# A nanobody on the helices of a Synechococcales acetyltransferase

The target is an acetyltransferase from Synechococcales, possibly just one domain of it: MAEPTLQELQDSIEELEAYRNRLRDDVIAMGKKLKLPQKRIDATVAEHAELQRLEEVLEQLLKQRDTMANA

The starting binder is this nanobody: QVQLQESGGGLVQAGDSLRLSCTTSGSINSGYSMGWFRQAPGEEREFGASISFTGYTIYADSVKGRFTISRDNAKNTVYLQMNSLKAEDTAVYYCAASNRLDMTSSSRIDYWGQGTQVTVSS

Backbone model:
């Protein structure tokens, strides 16, 4: 109850990946709408603060999953 | 069309180092993770290492501390530095790309390379 099961943790990881991917796709789509060069779009994605923050959260969830799977 | 091309494989002796490279061609989406899987004869393809577009790395326990993954986004290239090679590292090494940060399972891979043979003799 207080701790997630391994499956619940995996579901959360999948949900956050989907959100991250949607945000990234929105950033790319806006860049294409503005007709930015592809290299500029790539840089915008790589430097995007919210995407970086989402990756940090995913990192922590992956470490937690790894710990649970090995325990 | 996205293509991943590996290079740098070969025959080496135990204890040696090798560096693998993987270059992408075609338009792979920004934010893709890149990595390496390997397959020994008679075994299933297993995760080795990955690096996200922002630099987060994941290593399989069997290679941790000996292998280092890195990427050069300007060259669309990912590298795997393999040090202290052992006979059990003998495998075909596949470059892989995924839309997910967690690309530790082959089911999450969107694009595969053709593979490069690494053979470590004792």
């Amino acid at each position: 109850m207080a701790e997630p099961t391994l499956q619940e943790l995996q579901d959360s990881i999948e949900e956050l990946e989907a959100y991250r991917n949607r945000l990234r796709d929105d950033v790319i789509a806006m860049g294409k709408k503005l007709k930015l060069p592809q290299k500029r779009i790539d840089a915008t994605v790589a430097e995007h603060a919210e995407l970086q923050r989402l990756e940090e959260v995913l990192e922590q969830l992956l470490k937690q999953r790894d710990t649970m799977a090995n325990a | 069309q996205v293509q991943l091309q590996e290079s740098g494989g070969g025959l080496v002796q135990a204890g040696d180092s090798l560096r693998l490279s993987c270059t992408t061609s075609g338009s792979i989406n920004s934010g893709y993770s890149m990595g390496w899987f390997r397959q020994a004869p008679g075994e299933e393809r297993e995760f080795g290492a990955s690096i996200s577009f922002t630099g987060y790395t994941i290593y399989a326990d069997s290679v941790k501390g000996r292998f280092t993954i890195s990427r050069d986004n300007a060259k669309n290239t990912v590298y795997l530095q393999m040090n202290s090679l052992k006979a059990e590292d003998t495998a075909v090494y596949y470059c892989a790309a995924s839309n997910r940060l967690d690309m530790t399972s082959s089911s999450r891979i969107d694009y595969w390379g053709q593979g490069t043979q690494v053979t470590v003799s004792s």

The site is helical and rich in charge. The binder's CDR1 lies by target I28, D42 and V45, CDR2 runs from V45 to E59, and CDR3 reaches E14, E17, R20, R24, L62 and R65. Numbering is sequential along each chain and follows no antibody scheme.

Every structure and binding outcome here is computed, and none comes from an experiment. Each mutant is compared with the parent, the best design so far, which it replaces only if it improves on it.

## CDR2 and its CDR1 and CDR3 neighbours

The first mutant changes Y to N at binder position 56, where the ring lies against target E59. The likely effect is stronger predicted binding. N56 hydrogen-bonds to E59, and a small amide plausibly suits that carboxylate better than a ring does. This mutant becomes the parent.

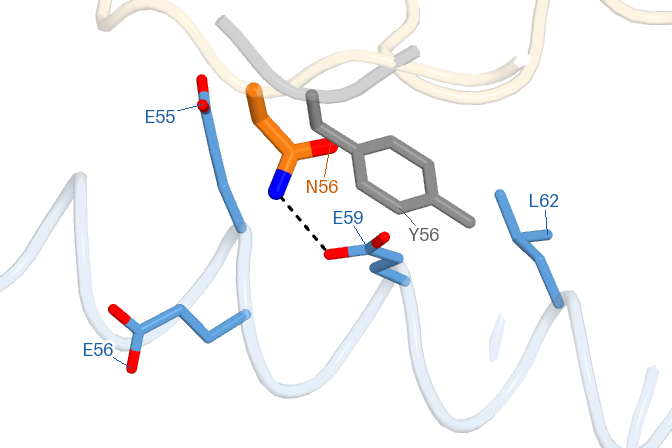
Y to N at position 56 near target E55 and E59, with the old side chain gray, the new one orange and target residues blue. Dashes in these pictures mark polar contacts in a single prediction; the discussion ignores those that don't recur across predictions.

Next comes F to R at position 53, whose ring rests on target D42, V45 and A46. With this edit, the modelled binder may well bind far less avidly. It has no reliable placement, perhaps because a charged side chain suits the nonpolar V45 and A46 poorly.

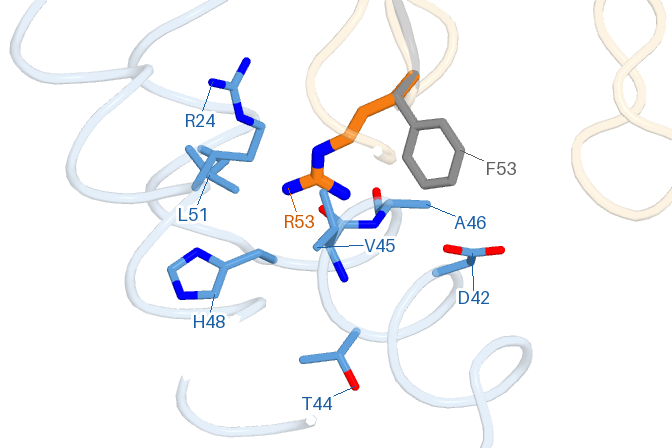
F to R at position 53, near target D42, V45 and A46.

Binder T104 only grazes target R65. Under T to L at position 104, predicted affinity moves downward. The leucine finds no lasting partner, the binder shifts, and its S30 and S52 lose their hydrogen bonds to target D42 and E55. The local contacts do not explain such distant changes.

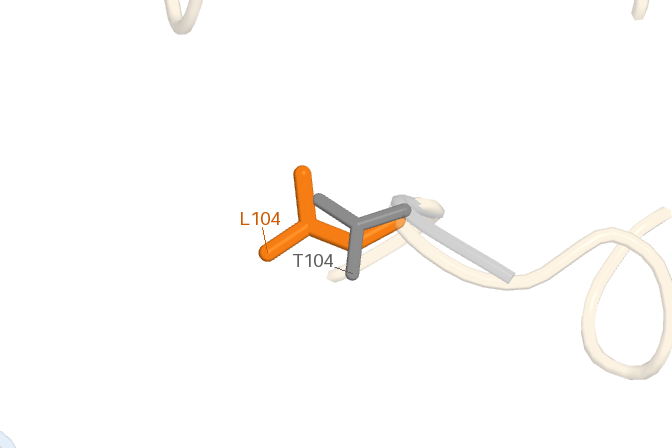
T to L at position 104, with no target residue close enough to draw.

One mutant combines Y to T at position 32, T to P at 54 and L to Y at 101. Y32 has no steady partner, T54 touches target A46 and Q52 and hydrogen-bonds to E55, and L101 lies on E55 and L58. Computed binding gets neither stronger nor weaker. P54 gives up the hydrogen bond, while Y101 extends to R20 and L62, so losses and gains may cancel.

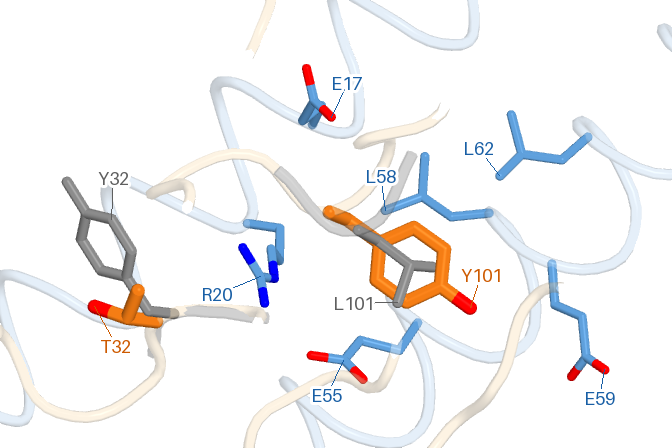
L to Y at position 101 and Y to T at 32, with target E17, R20, E55, L58 and L62.

With N to D at position 56, replacing the hydrogen-bond partner of target E59, the binder is expected to bind far less avidly. No convincing pose emerges. The two side chains are almost the same shape, which points to repulsion from E59 and the nearby glutamates.

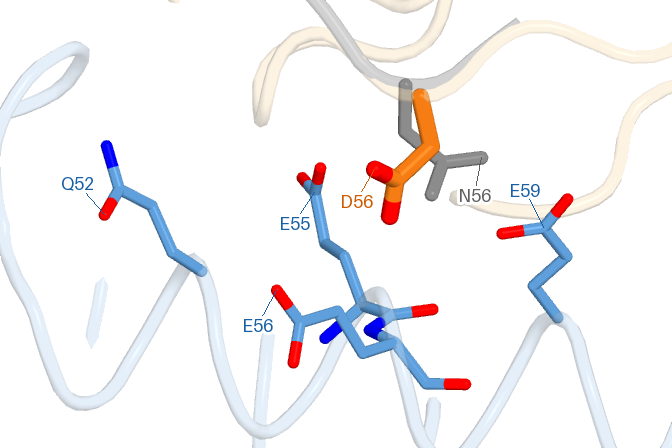
N to D at position 56, near target E55, E56 and E59.

## CDR3 and CDR1 around E17 and R24

Binder R100 forms a salt bridge with target E14 and lies against E17. Under R to P at position 100, predicted affinity drops steeply. Proline only brushes E17 and R20. The bridge is gone, but the ring's constraint on the loop backbone could also be responsible.

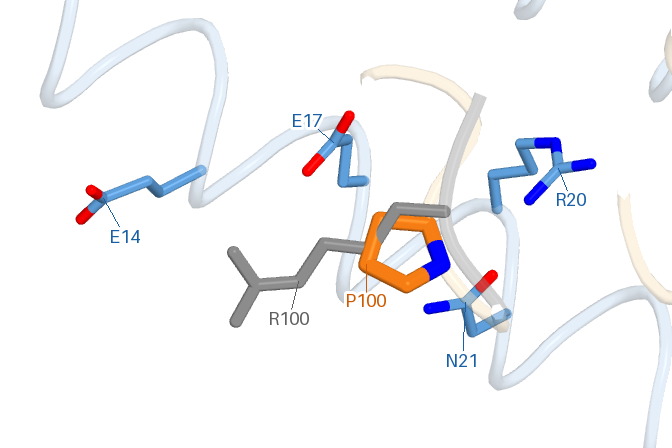
R to P at position 100, near target E14, E17 and R20.

The next edit is G to D at position 31, where the backbone hydrogen-bonds to target R24. The likely effect is much weaker computed binding. The model cannot settle on a pose, despite the arginines nearby. This close approach may depend on glycine's small size or backbone freedom.

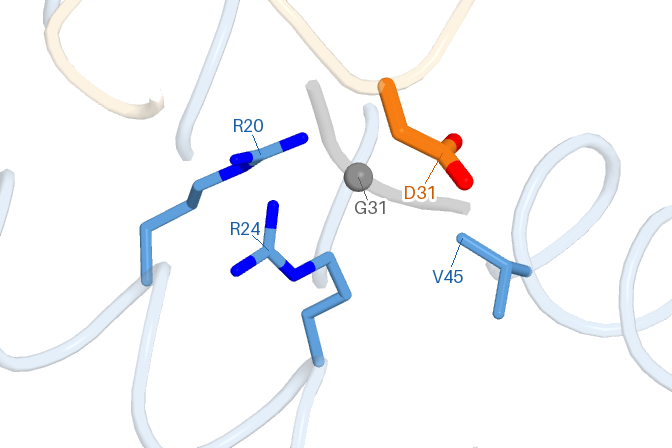
G to D at position 31, near target R20, R24 and V45.

Now S to N at position 30, G to Y at 31 and F to M at 53 come together. S30 hydrogen-bonds to target D42, G31 to R24, and F53 covers D42, V45 and A46. The modelled binder may well bind far less avidly. Y31 adds contacts with I28, Q38, D42 and V45, but the binder shifts, M53 moves to R20, and S52 and T54 lose their hydrogen bonds to E55. The new contacts apparently come at CDR2's expense.

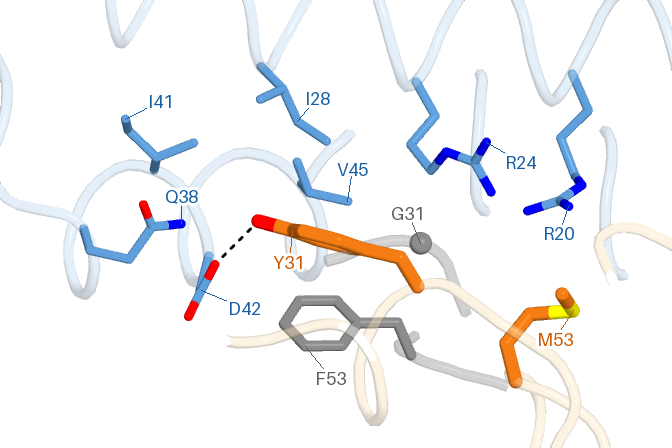
G to Y at position 31 and F to M at 53, with target R20, R24, I28, D42 and V45.

Another mutant takes S to K at position 30, T to S at 54 and N to F at 99, residues that hydrogen-bond to target D42, E55 and R24 respectively. Predicted affinity moves sharply downward. No dependable pose remains. Disturbing polar anchors in every loop may be too much, though no single edit can be blamed.

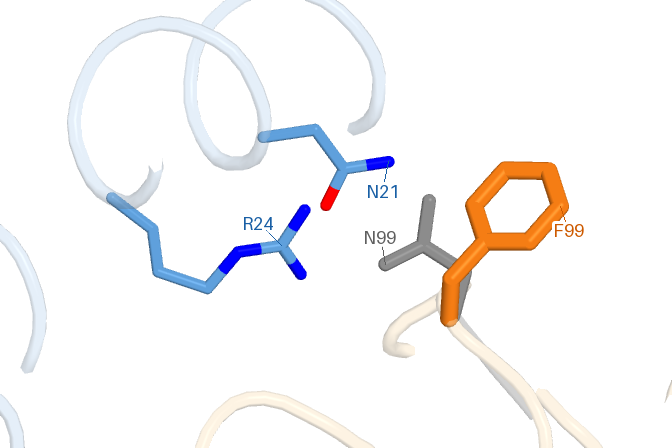
N to F at position 99, near target N21 and R24.

The next combines N to M at position 29, F to Y at 53 and R to L at 100. N29 skims target R24, D25 and I28, F53 sits by V45 and A46, and R100 pairs with E14. Binding is predicted to get much weaker. M29 has no steady partner, Y53 lies on R20 instead, and L100 keeps only E17. The departure from V45 and A46 is one possible cause.

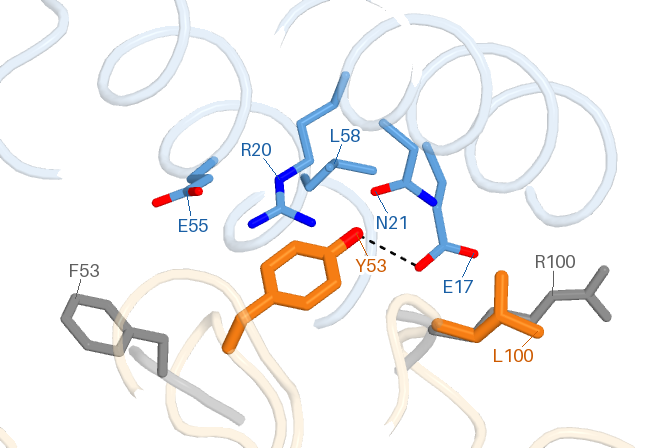
F to Y at position 53 and R to L at 100, with target E17, R20 and E55.

## The CDR1–CDR2 face beside R20

Binder S33 makes only glancing contact with target R20. With S to I at position 33, the binder is expected to bind far less avidly. Its placement becomes uncertain. A branched side chain may crowd the neighbouring loops, but the contacts do not establish this.

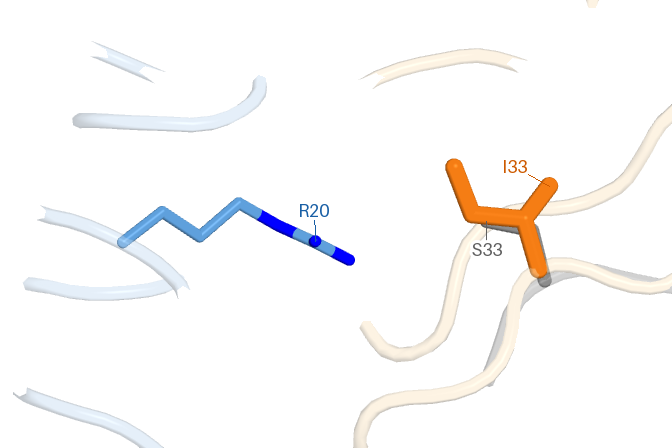
S to I at position 33, beside target R20.

Under F to W at position 53, enlarging the ring on target D42, V45 and A46, computed affinity falls a long way. W53 lies on R20 and hydrogen-bonds to E55 in a shifted pose, and binder S30 and S52 lose their hydrogen bonds. The indole probably does not fit where the phenyl does.

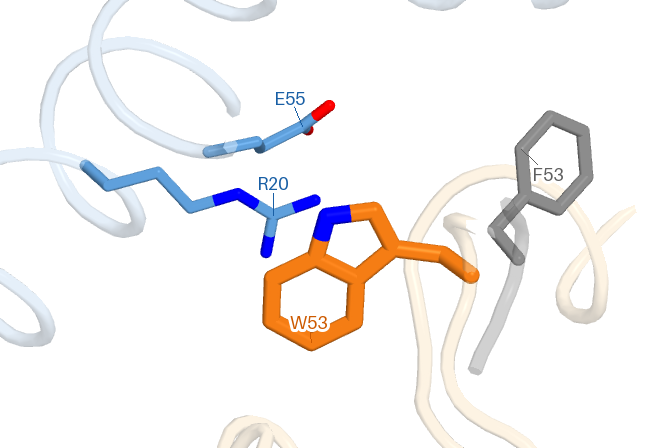
F to W at position 53, with target R20 and E55.

## CDR3 and CDR2 along the acidic face and R65

Binder D102 forms a salt bridge with target R65, touches L62 and hydrogen-bonds to E17 through the backbone. The likely effect of D to I at position 102 is far weaker predicted binding. The model finds no trustworthy pose, suggesting that R65 needs a polar partner or that the loop cannot accommodate the branching.

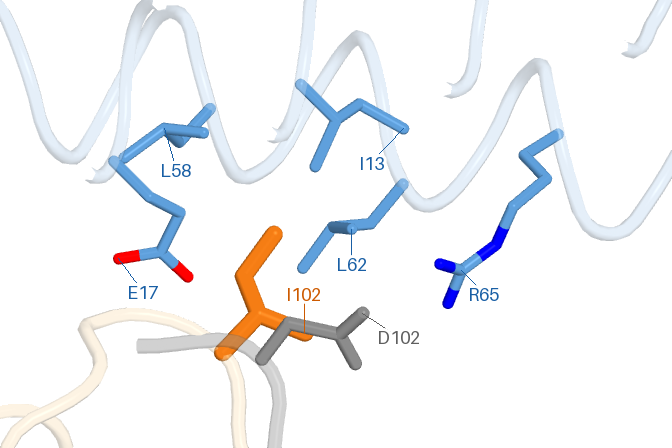
D to I at position 102, near target E17, L62 and R65.

With R to D at position 100, reversing the charge that pairs with target E14 beside E17, the modelled binder may well bind more avidly. D100 hydrogen-bonds to N21, and binder L101 gains contact with R20. These gains seem to outweigh the like charge of E17, and the E14 bridge proves dispensable in the model. This mutant becomes the parent.

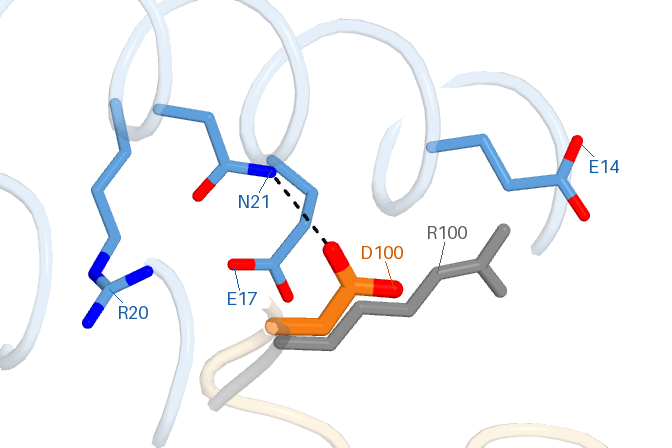
R to D at position 100, near target E14, E17, R20 and N21.

Binder N99 holds target R24 through both side chain and backbone. Under N to G at position 99, predicted affinity moves far downward. Only backbone bonds remain, to R20 and R24, and L101 loses its contact with R20. The amide probably both secures R24 and steadies the loop.

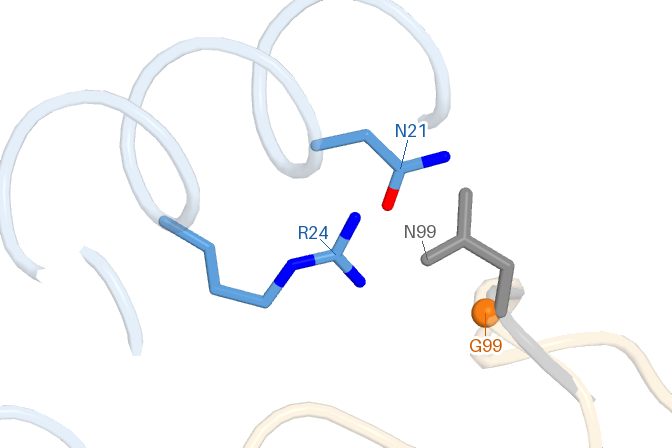
N to G at position 99, near target N21 and R24.

Next are T to R at position 54, D to Y at 100 and L to I at 101. T54 hydrogen-bonds to target E55, D100 to N21, and L101 lies on R20, E55 and L58. Computed binding gets weaker. R54 forms a salt bridge with E55, but S52 loses its bond there, Y100 lacks the N21 bond and I101 misses L58. The bridge apparently cannot repay these losses.

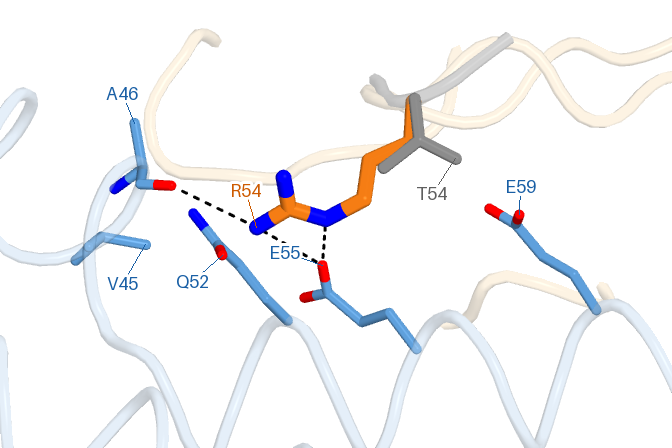
T to R at position 54, near target A46, Q52 and E55.

With N to Y at position 56, restoring the original ring in place of the hydrogen bond to target E59, the binder is expected to bind far less avidly. Y56 touches E59, L62 and K63, but S52 lets go of E55 and F53 leaves D42 and V45. The bulk may push CDR2 out of position.

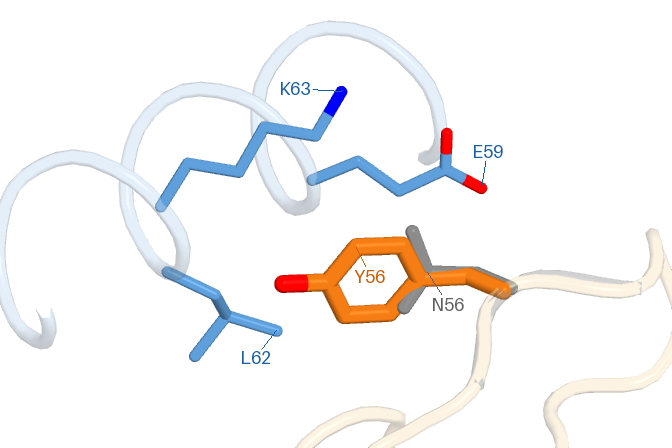
N to Y at position 56, near target E59, L62 and K63.

Under D to N at position 102, removing the charge that pairs with target R65, predicted affinity hardly moves. N102 hydrogen-bonds to R65 and keeps the E17 and L62 contacts, although binder T104 loses its bond to R65. Taken with the isoleucine, this suggests that shape and polarity matter more than charge. The parent keeps D102.

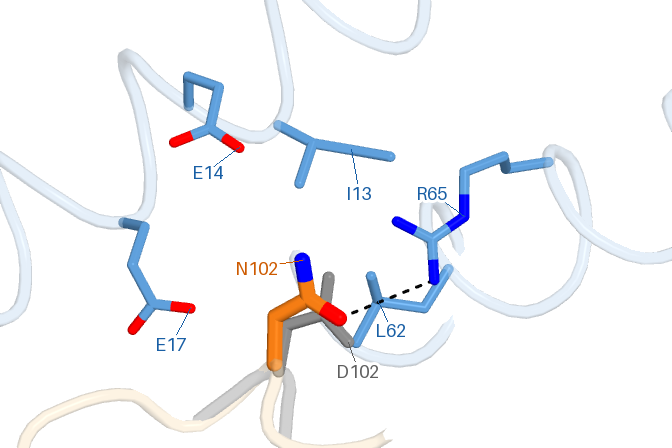
D to N at position 102, near target E17, L62 and R65.

Another mutant joins N to V at position 56, I to Y at 58 and L to Y at 101. N56 hydrogen-bonds to target E59, I58 just reaches L62, and L101 lies on R20, E55 and L58. The likely effect is stronger predicted binding. V56 rests on E55 and E59, while Y58 lies on L62 and K63 and hydrogen-bonds to D66 and the L62 backbone. Y101 adds packing on E17, E59 and L62. Broader coverage of the helix is a plausible reason, though no edit is isolated. All three are carried forward.

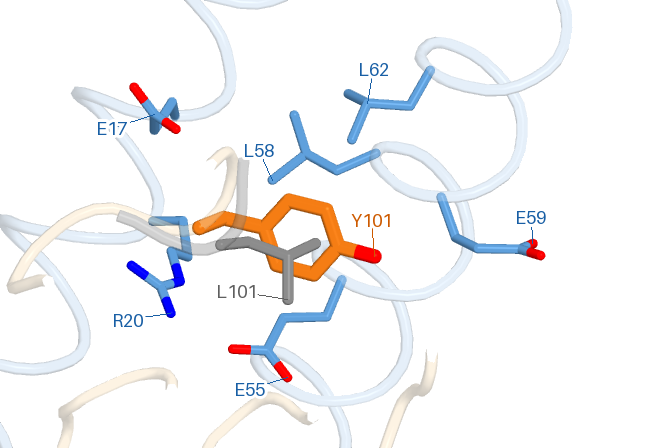
L to Y at position 101, among target E17, R20, E55, L58, E59 and L62.

## The whole interface

That last mutant is the best design overall, with a confidently modelled interface and predicted binding far stronger than the start. It carries V56, Y58, D100 and Y101: QVQLQESGGGLVQAGDSLRLSCTTSGSINSGYSMGWFRQAPGEEREFGASISFTGVTYYADSVKGRFTISRDNAKNTVYLQMNSLKAEDTAVYYCAASNDYDMTSSSRIDYWGQGTQVTVSS

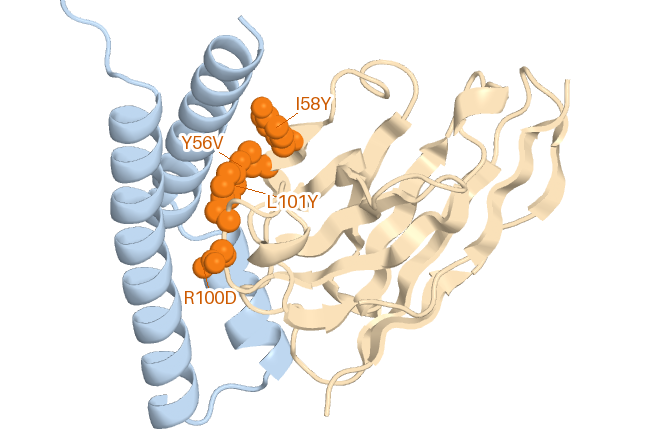
The final complex, with the target pale blue, the binder pale orange and side chains that differ from the start as orange spheres.

The predictions favor keeping binder G31 and N99 against target R24, and a small S33. They favor phenylalanine at 53 by V45, and retain the hydroxyls of S30 toward D42 and of S52 and T54 toward E55. Position 56 does best with a compact, uncharged side chain beside E59. In CDR3, they favor aspartate at 100 reaching N21, aspartate or asparagine at 102 facing R65, and threonine at 104. Tyrosines at 58 and 101 cover the surface around L62, though their support comes only from combined edits.

They disfavor arginine or tryptophan at 53, aspartate or tyrosine at 56, proline at 100 and isoleucine at 102. Added bulk is also a poor trade when it gains contacts but pulls CDR2 away from E55.